The starting design was a nanobody that sat against the helical, C-terminal part of a CopG-family ribbon-helix-helix protein from Hyphomicrobiales. The structures and binding outcomes described here all came from computation, and none was checked by experiment.

Target: MTKQTKTVHKKSRGRPAGVKFGETIPARFEPGTVADLDKWAATHSVSRSEAIRRLVEIGLKVKK

Starting nanobody: EVQLQASGGGLVQAGGSLRLSCAASRSISDDLYLGWYRQAPGKQRELVASILISGSISYPDSVKGRFAISRDNAENTVYLQMNSLKPEDTAVYYCNTEDRSFEVFWGQGTQVTVSS

Computed backbone of the complex, before any changes:
């Protein structure tokens, strides 16, 4: 799906390099999870969105 | 628990290079996250390089193409190669790691000063 760049919200600081996947995936999180995400984001000095991306990548790669 | 020792800072002229080292007191090959940060006086700490356990490496645009993070698992050390340094890169640089229990450990800072 072709995205409409002029209608998107404000850009995050320092766009990641490389090709974007180009898919927005809405998700609802419980308030406690959001609080944990914000704590992780603050610790690592990234935005909430970037924290989500990194934590999902970590979770998908960690062996069980 | 891990102790991290950052070193390699110093005074360098603009356009020059420095290599920072962050030596860990244990193996960090299985850590979830390795990062380099910097903080200039009066500014918030900012992320300048990271490696995720997935192998993914990231840089903000302000340093991309000039800085390179790497690791040597045999020496339990993380590096930050900094090239084409600018006065704006002047800051105290810190390393951190996050273990598989999601505990974060920080190293002491090392001062980098870039003169024009």
């Amino acid at each position: 799906m072709t995205k409409q760049t002029k209608t998107v919200h404000k850009k995050s600081r320092g766009r990641p390099a490389g090709v974007k996947f180009g898919e927005t995936i809405p998700a609802r999180f419980e308030p406690g999870t959001v609080a944990d995400l914000d704590k992780w984001a603050a610790t690592h000095s990234v935005s909430r969105s970037e924290a989500i991306r990194r934590l999902v990548e970590i979770g998908l790669k960690v062996k069980k | 628990e891990v102790q991290l020792q950052a070193s390699g800072g110093g005074l360098v002229q603009a356009g020059g290079s420095l290599r920072l080292s962050c030596a860990a007191s244990r193996s960090i090959s299985d850590d979830l996250y390795l990062g380099w940060y910097r903080q200039a006086p009066g500014k918030q700490r900012e992320l300048v390089a990271s490696i995720l356990i997935s192998g993914s490496i990231s840089y903000p645009d302000s340093v991309k193409g000039r800085f390179a993070i790497s690791r040597d698992n045999a020496e339990n050390t993380v590096y930050l190669q900094m090239n084409s340094l600018k006065p704006e890169d002047t800051a105290v640089y810190y390393c951190n790691t996050e273990d598989r229990s999601f505990e974060v450990f920080w190293g002491q800072g090392t001062q980098v000063t870039v003169s024009s």

Residues are numbered sequentially along each chain, without an antibody numbering scheme. In CDR1, Leu32 rested on the target's Ile58, and Tyr33 on its Trp40 and His44. In CDR2, Ser50 hydrogen-bonded to target Arg54, Ser54 and Ser56 hydrogen-bonded to target Glu57, and Leu52 and Ile53 lay along the same helix. From CDR3, Glu98 hydrogen-bonded to the target's Trp40 and His44, Arg100 reached the backbone of its Lys63, and Val104 leaned on its Thr43. Framework residues Tyr37 and Arg45 added bonds to the target backbone nearby.

Each variant was compared with the parent sequence, meaning the best design up to that point.

The L52I/S54T variant was predicted to be a weaker binder than the parent sequence. Leu52 had lain against the target's Arg54 and Glu57, with Ser54 bonded to that glutamate. Both CDR2 mutations added a branch next to the backbone, but the variant had no reliable pose to show which one mattered.

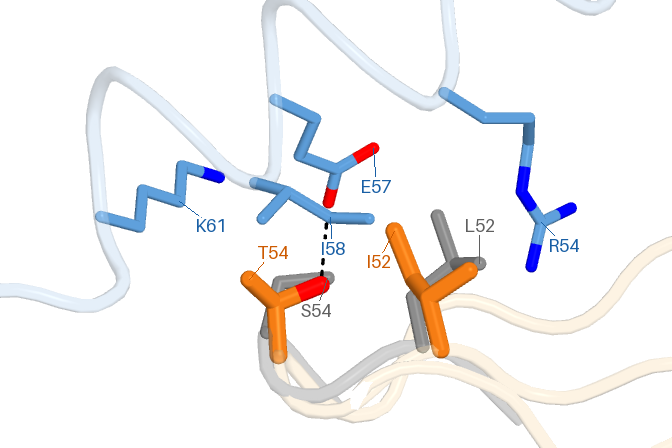
L52I/S54T near target Arg54, Glu57, Ile58 and Lys61, with old side chains in gray, new ones in orange and target residues in blue. Only one of the repeated predictions is pictured each time, with dashes for its possible hydrogen bonds; the text goes by what most predictions agree on, which may be fewer bonds.

With S58R/F102L, predicted binding was greatly diminished. Ser58 in CDR2 had only grazed the target's Arg54, and Phe102 in CDR3 its Trp40 and Leu55. One arginine near another might be repelled, though such light contacts and an uncertain new pose left the loss unexplained.

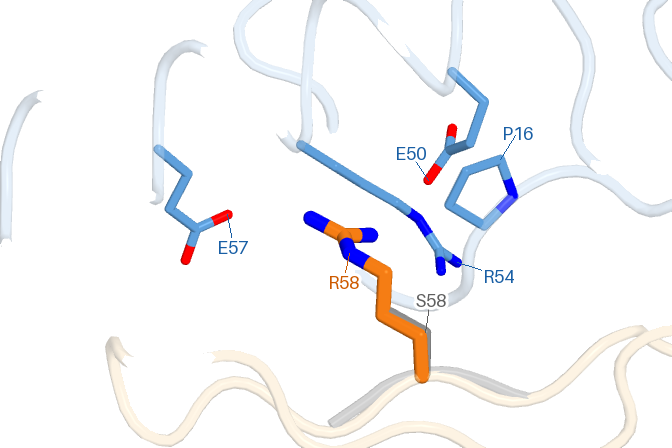
S58R laid onto the parent's pose, with target Pro16, Glu50, Arg54 and Glu57.

Our calculations indicated that S50R/N96K/E98R/R100F strongly disfavored complex formation. It replaced three hydrogen-bonding residues along with Asn96, which had no stable contact, and no convincing complex emerged. A positive charge facing target Arg54 and a charge reversal beside target Trp40 and His44 were both plausible liabilities.

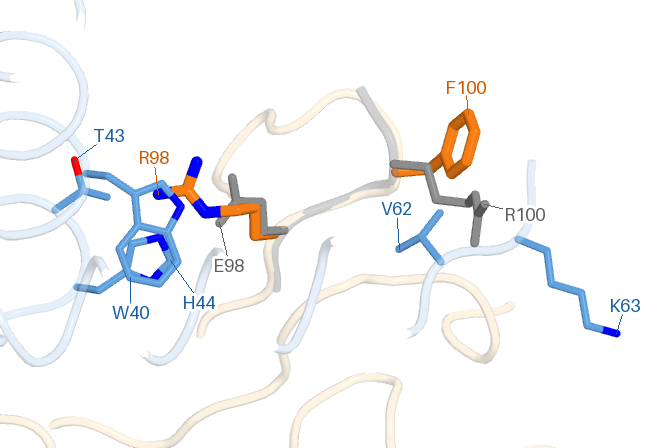
R100F and E98R laid onto the parent's pose, with target Trp40, Thr43, His44, Val62 and Lys63.

The Y33W variant was predicted to bind more strongly than the parent sequence. Tryptophan kept the tyrosine's packing against the target's Trp40 and His44 and also reached its Arg54. The broader indole ring probably covered this aromatic patch more fully. Y33W was carried forward.

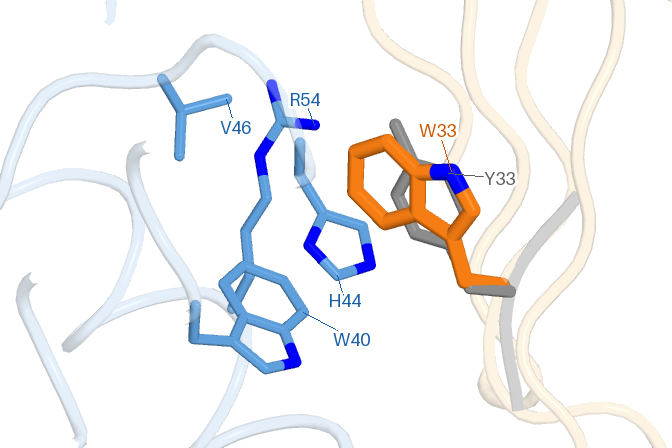
Y33W with target Trp40, His44, Val46 and Arg54.

For L52F/S54E/S58Q/V104P, modelled binding fell sharply, and the pose became unreliable. Leu52, which now also touched target Ile58, gained bulk, while Ser54 became an acid beside its former partner, target Glu57. Crowding or repulsion could have been responsible, as could a proline where Val104 had met target Thr43.

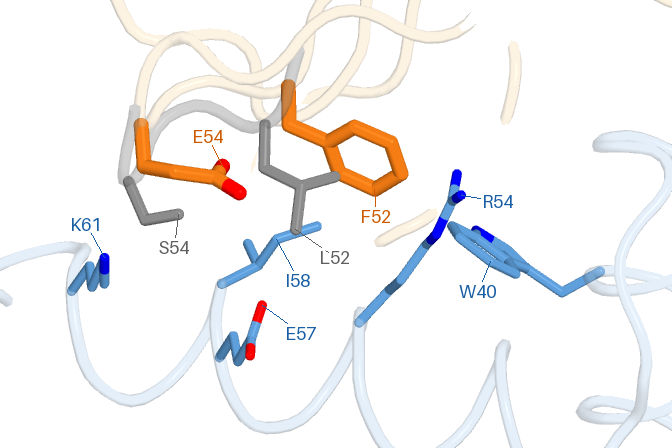
L52F and S54E with target Trp40, Arg54, Glu57, Ile58 and Lys61.

The calculations indicated that E98T disfavored the complex. Glu98 had packed on the target's Trp40 and bonded to both that residue and His44. The new pose was uncertain, but a neutral hydroxyl was probably a poor substitute for a carboxylate that could accept hydrogen bonds from both rings.

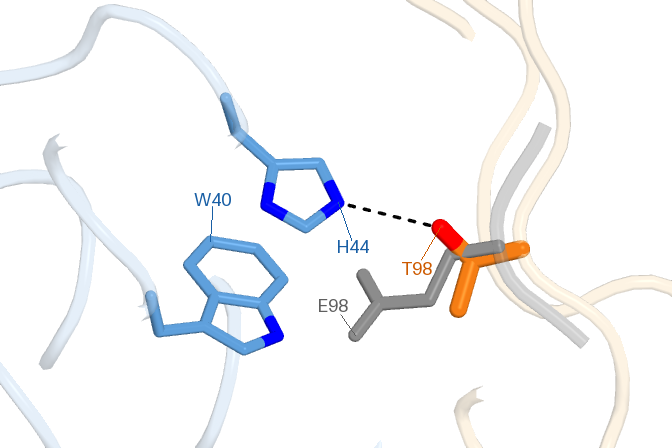
E98T with target Trp40 and His44.

The L32I/L52V variant came out as a weaker predicted binder. Ile32 still rested on target Ile58, and Val52 kept target Arg54 and Ile58 but no longer reached Glu57. The binder's Ser54 also lost its bond and packing to that glutamate, suggesting that CDR2 had loosened against the helix.

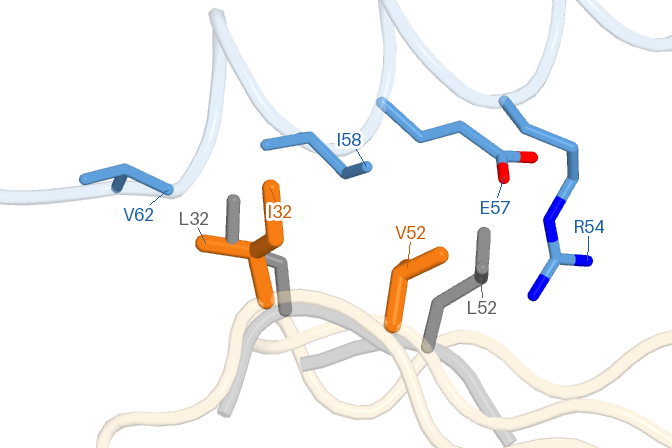
L52V and L32I with target Arg54, Glu57, Ile58 and Val62.

With W33Y/L52I, predicted binding dropped steeply. The variant gave up the indole that spanned target Trp40, His44 and Arg54, and reshaped the leucine lying along the neighboring helix. It could not be placed with confidence. Undoing Y33W probably accounted for part of the loss.

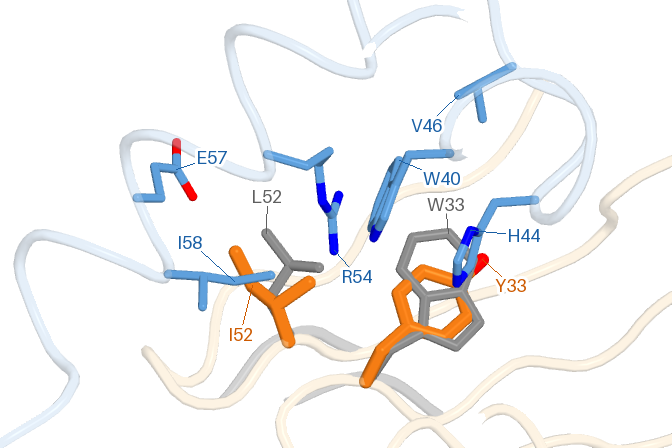
L52I and W33Y with target Trp40, His44, Val46, Arg54, Glu57 and Ile58.

Our calculations showed L52F strongly disfavoring complex formation, with no dependable pose. Here the mutation stood alone. Leucine had fitted against the target's Arg54, Glu57 and Ile58, and a rigid phenyl ring was probably too large for that space.

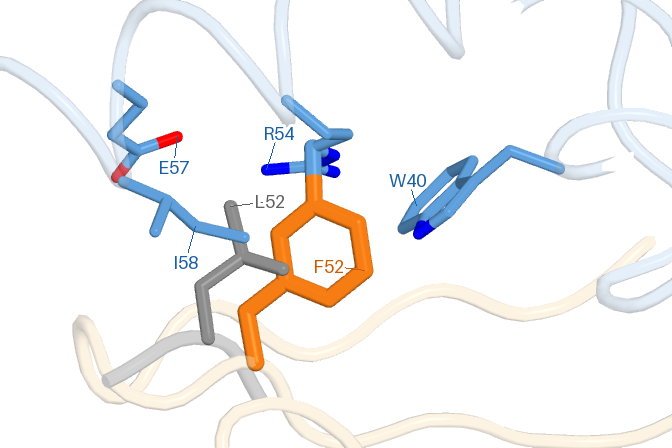
L52F with target Trp40, Arg54, Glu57 and Ile58.

The L32Y/S56A variant was expected to bind more weakly than the parent sequence. Tyr32 kept the contact with target Ile58 and extended to Val62, while Ala56 lost the serine's hydrogen bond and only brushed target Glu57. The added packing may not have made up for a bond removed with nothing in its place, though the two mutations were not separated.

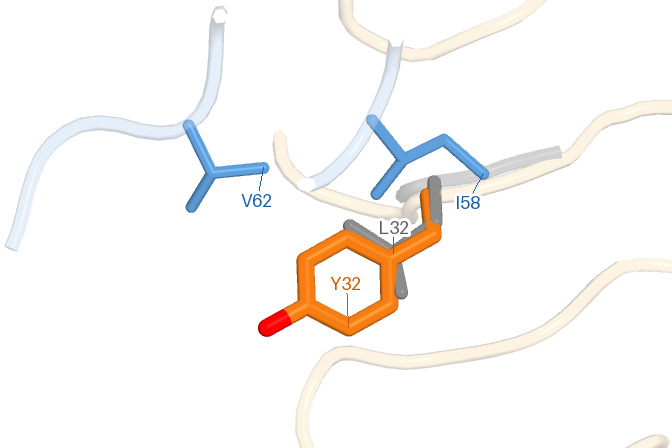
L32Y with target Ile58 and Val62.

For W33Y/L34H/E98F/S101N, computed binding was much reduced, and no trustworthy pose was found. Leu34 and Ser101 had made no lasting contact with the target. The other two mutations shrank the ring and removed the carboxylate that together engaged target Trp40 and His44, making them the likelier causes.

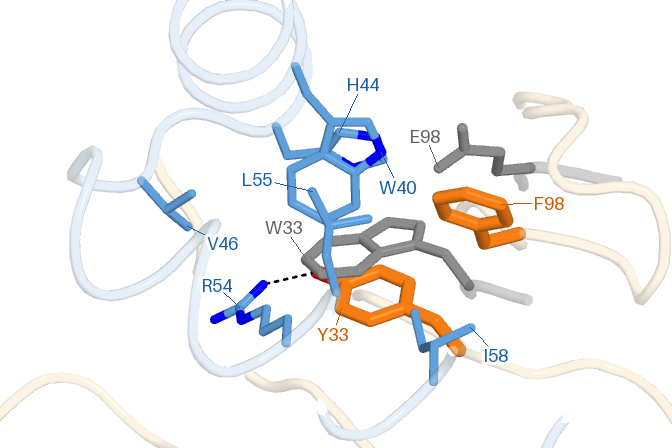
W33Y and E98F with target Trp40, His44, Val46, Arg54, Leu55 and Ile58.

The calculations indicated that S50Y/S54T favored complex formation. Where Ser50 had bonded to the target's Arg54, Tyr50 packed against it and reached a new hydrogen-bond partner, target Glu50. Trp33 lost its own contact with the arginine. Thr54 preserved the serine's bond to target Glu57 and its packing there and on Lys61. The contacts pointed toward the tyrosine, but neither mutation was tried alone. Both entered the parent sequence.

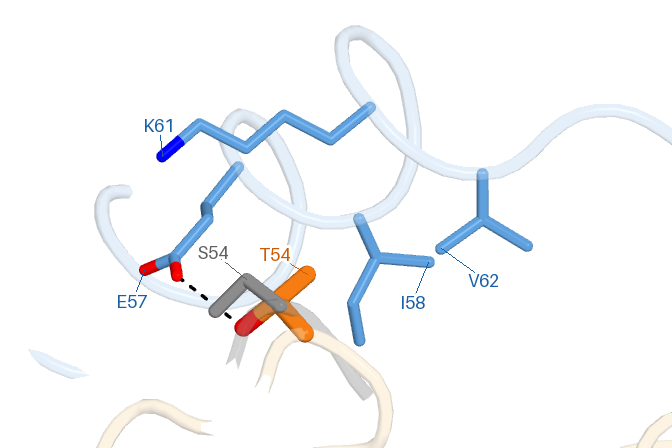
S54T with target Glu57, Ile58, Lys61 and Val62.

The L34F variant was predicted to be a far weaker binder, and its pose was in doubt. Leu34 in CDR1 had no steady contact with the target, so the interface offered no explanation. An indirect effect on the nanobody's own packing was possible.

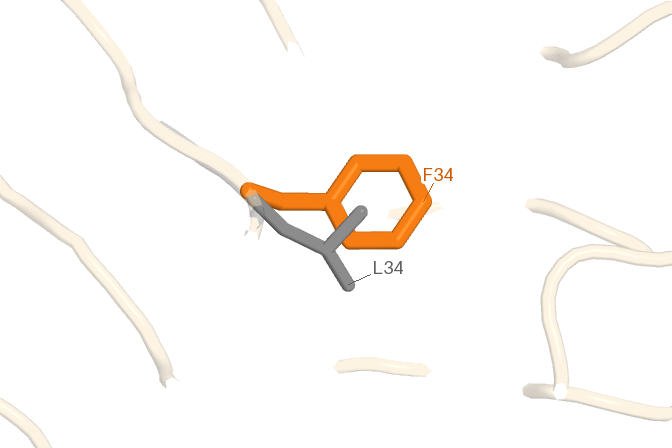
L34F laid onto the parent's pose, with no target residue close enough to be drawn.

With Y50V, predicted binding was greatly diminished. Valine lost the bond to target Glu50 and scarcely met target Arg54. Trp33 and Ser58 picked up contacts with that arginine, and Ile53 replaced Leu52 against target Ile58, but this rearrangement did not compensate. Tyrosine's reach and hydroxyl appeared to matter here.

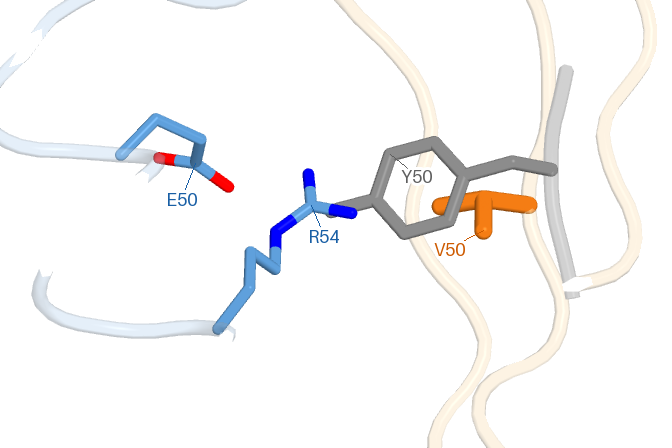
Y50V with target Glu50 and Arg54.

Our calculations indicated that W33M/Y50W/I53V/F102G strongly disfavored the complex, leaving no credible pose. Met33 offered no ring to target Trp40 and His44, and Trp50 lacked the hydroxyl that had bonded to target Glu50. The other mutations trimmed side chains near target Val62 and Leu55, so no single cause could be identified.

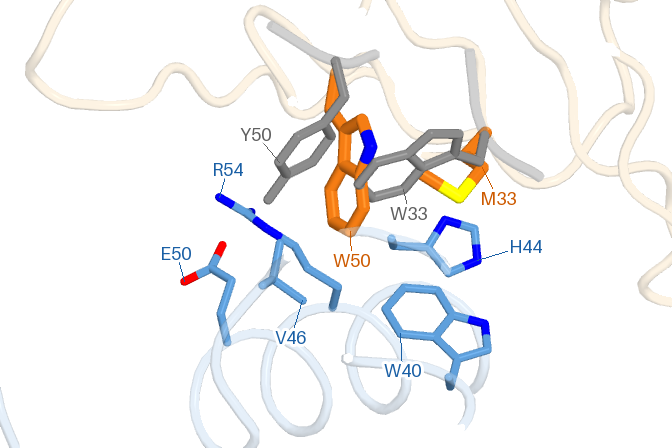
Y50W and W33M with target Trp40, His44, Val46, Glu50 and Arg54.

The E98I variant was modelled as a much weaker binder than the parent sequence, without a settled pose. An isoleucine side chain cannot hydrogen-bond to target Trp40 or His44. Together with E98T, this suggested that the position needed the acid's chemistry more than simple packing.

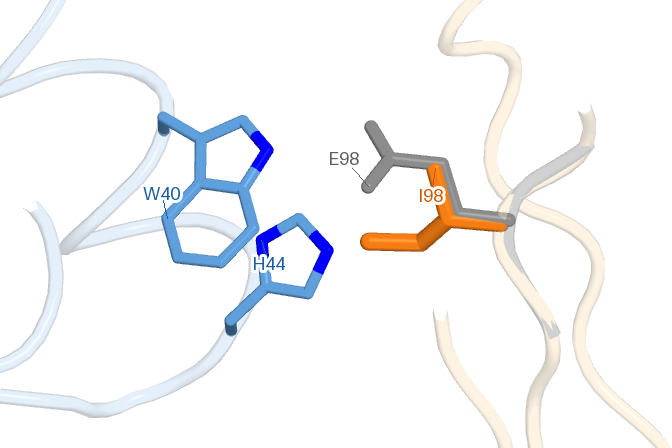
E98I laid onto the parent's pose, with target Trp40 and His44.

For W33E/Y50S/L52I/E98L, expected binding fell a long way. The variant removed the ring and the acid facing target Trp40 and His44, took away the tyrosine bridging target Glu50 and Arg54, and altered the leucine beside them. No firm pose remained, and the simultaneous losses said little about Ile52 itself.

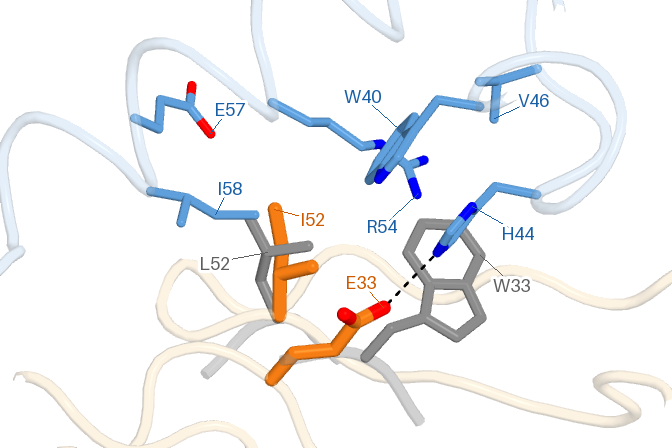
L52I and W33E with target Trp40, His44, Val46, Arg54, Glu57 and Ile58.

The calculations indicated that L34F/L52I/S56Y/E98D favored complex formation. Asp98 kept both hydrogen bonds, while its packing shifted from target Trp40 to His44. Tyr56 traded the serine's bond to target Glu57 for packing on Arg54, and Ile52 retained only target Ile58. Phe34 still made no steady contact, and the unchanged Phe102 settled onto target Leu55.

All four mutations were kept, and none could be credited individually. L34F had been predicted to do badly alone, and L52I had appeared only in losing variants, so their effects seemed to depend on their neighbors. Tyr56 may have covered the part of target Arg54 that position 52 vacated.

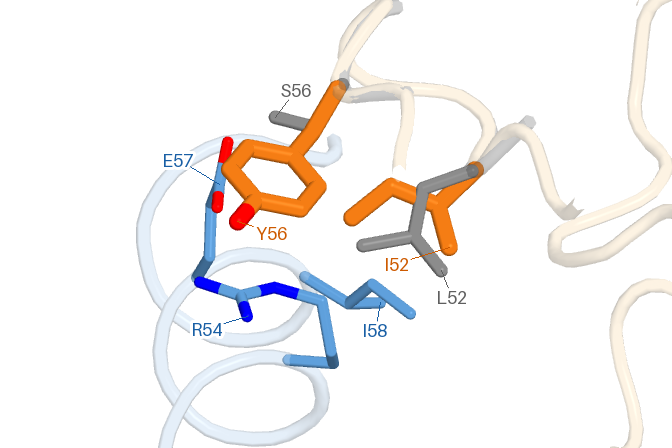
L52I and S56Y with target Arg54, Glu57 and Ile58.

This variant was the best design overall, carrying Y33W/L34F/S50Y/L52I/S54T/S56Y/E98D. It had a confidently modelled interface and was predicted to bind far better than the starting nanobody.

Final nanobody: EVQLQASGGGLVQAGGSLRLSCAASRSISDDLWFGWYRQAPGKQRELVAYIIITGYISYPDSVKGRFAISRDNAENTVYLQMNSLKPEDTAVYYCNTDDRSFEVFWGQGTQVTVSS

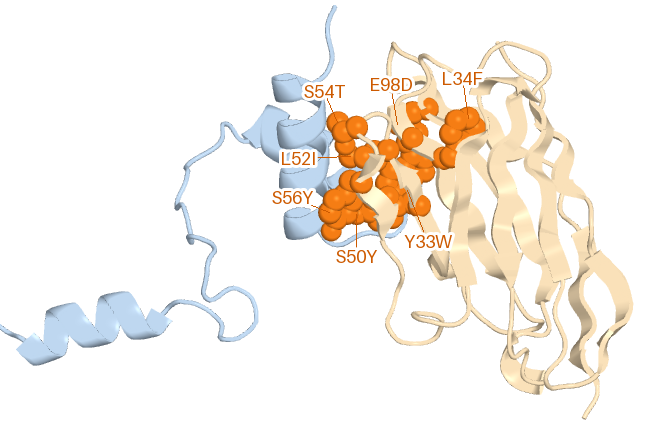
The final complex, with the target in pale blue, the binder in pale orange and side chains that differ from the start as orange spheres.

The predictions favored a binder that engaged two neighboring helical patches. At the target's Trp40 and His44, they preferred tryptophan at binder position 33 and a carboxylate, either glutamate or aspartate, at 98. Along the other helix, they favored tyrosine at 50 to span target Glu50 and Arg54, leucine or, in the right company, isoleucine at 52 against target Ile58, and a small hydroxyl residue at 54 for target Glu57. Tyrosine at 56 fitted against target Arg54 as part of a combination. The binder's Leu32, Tyr37, Arg100, Phe102 and Val104 completed the rim, though none was tested alone.

The clearest things to avoid, by these predictions, were a neutral residue at 98, phenylalanine at 52, valine at 50 and a smaller side chain at 33. Arginines near target Arg54 and an acid beside target Glu57 were also suspect, but appeared only alongside other mutations. Phenylalanine at 34 was disfavored on its own and accepted only with accompanying changes in CDR2 and CDR3.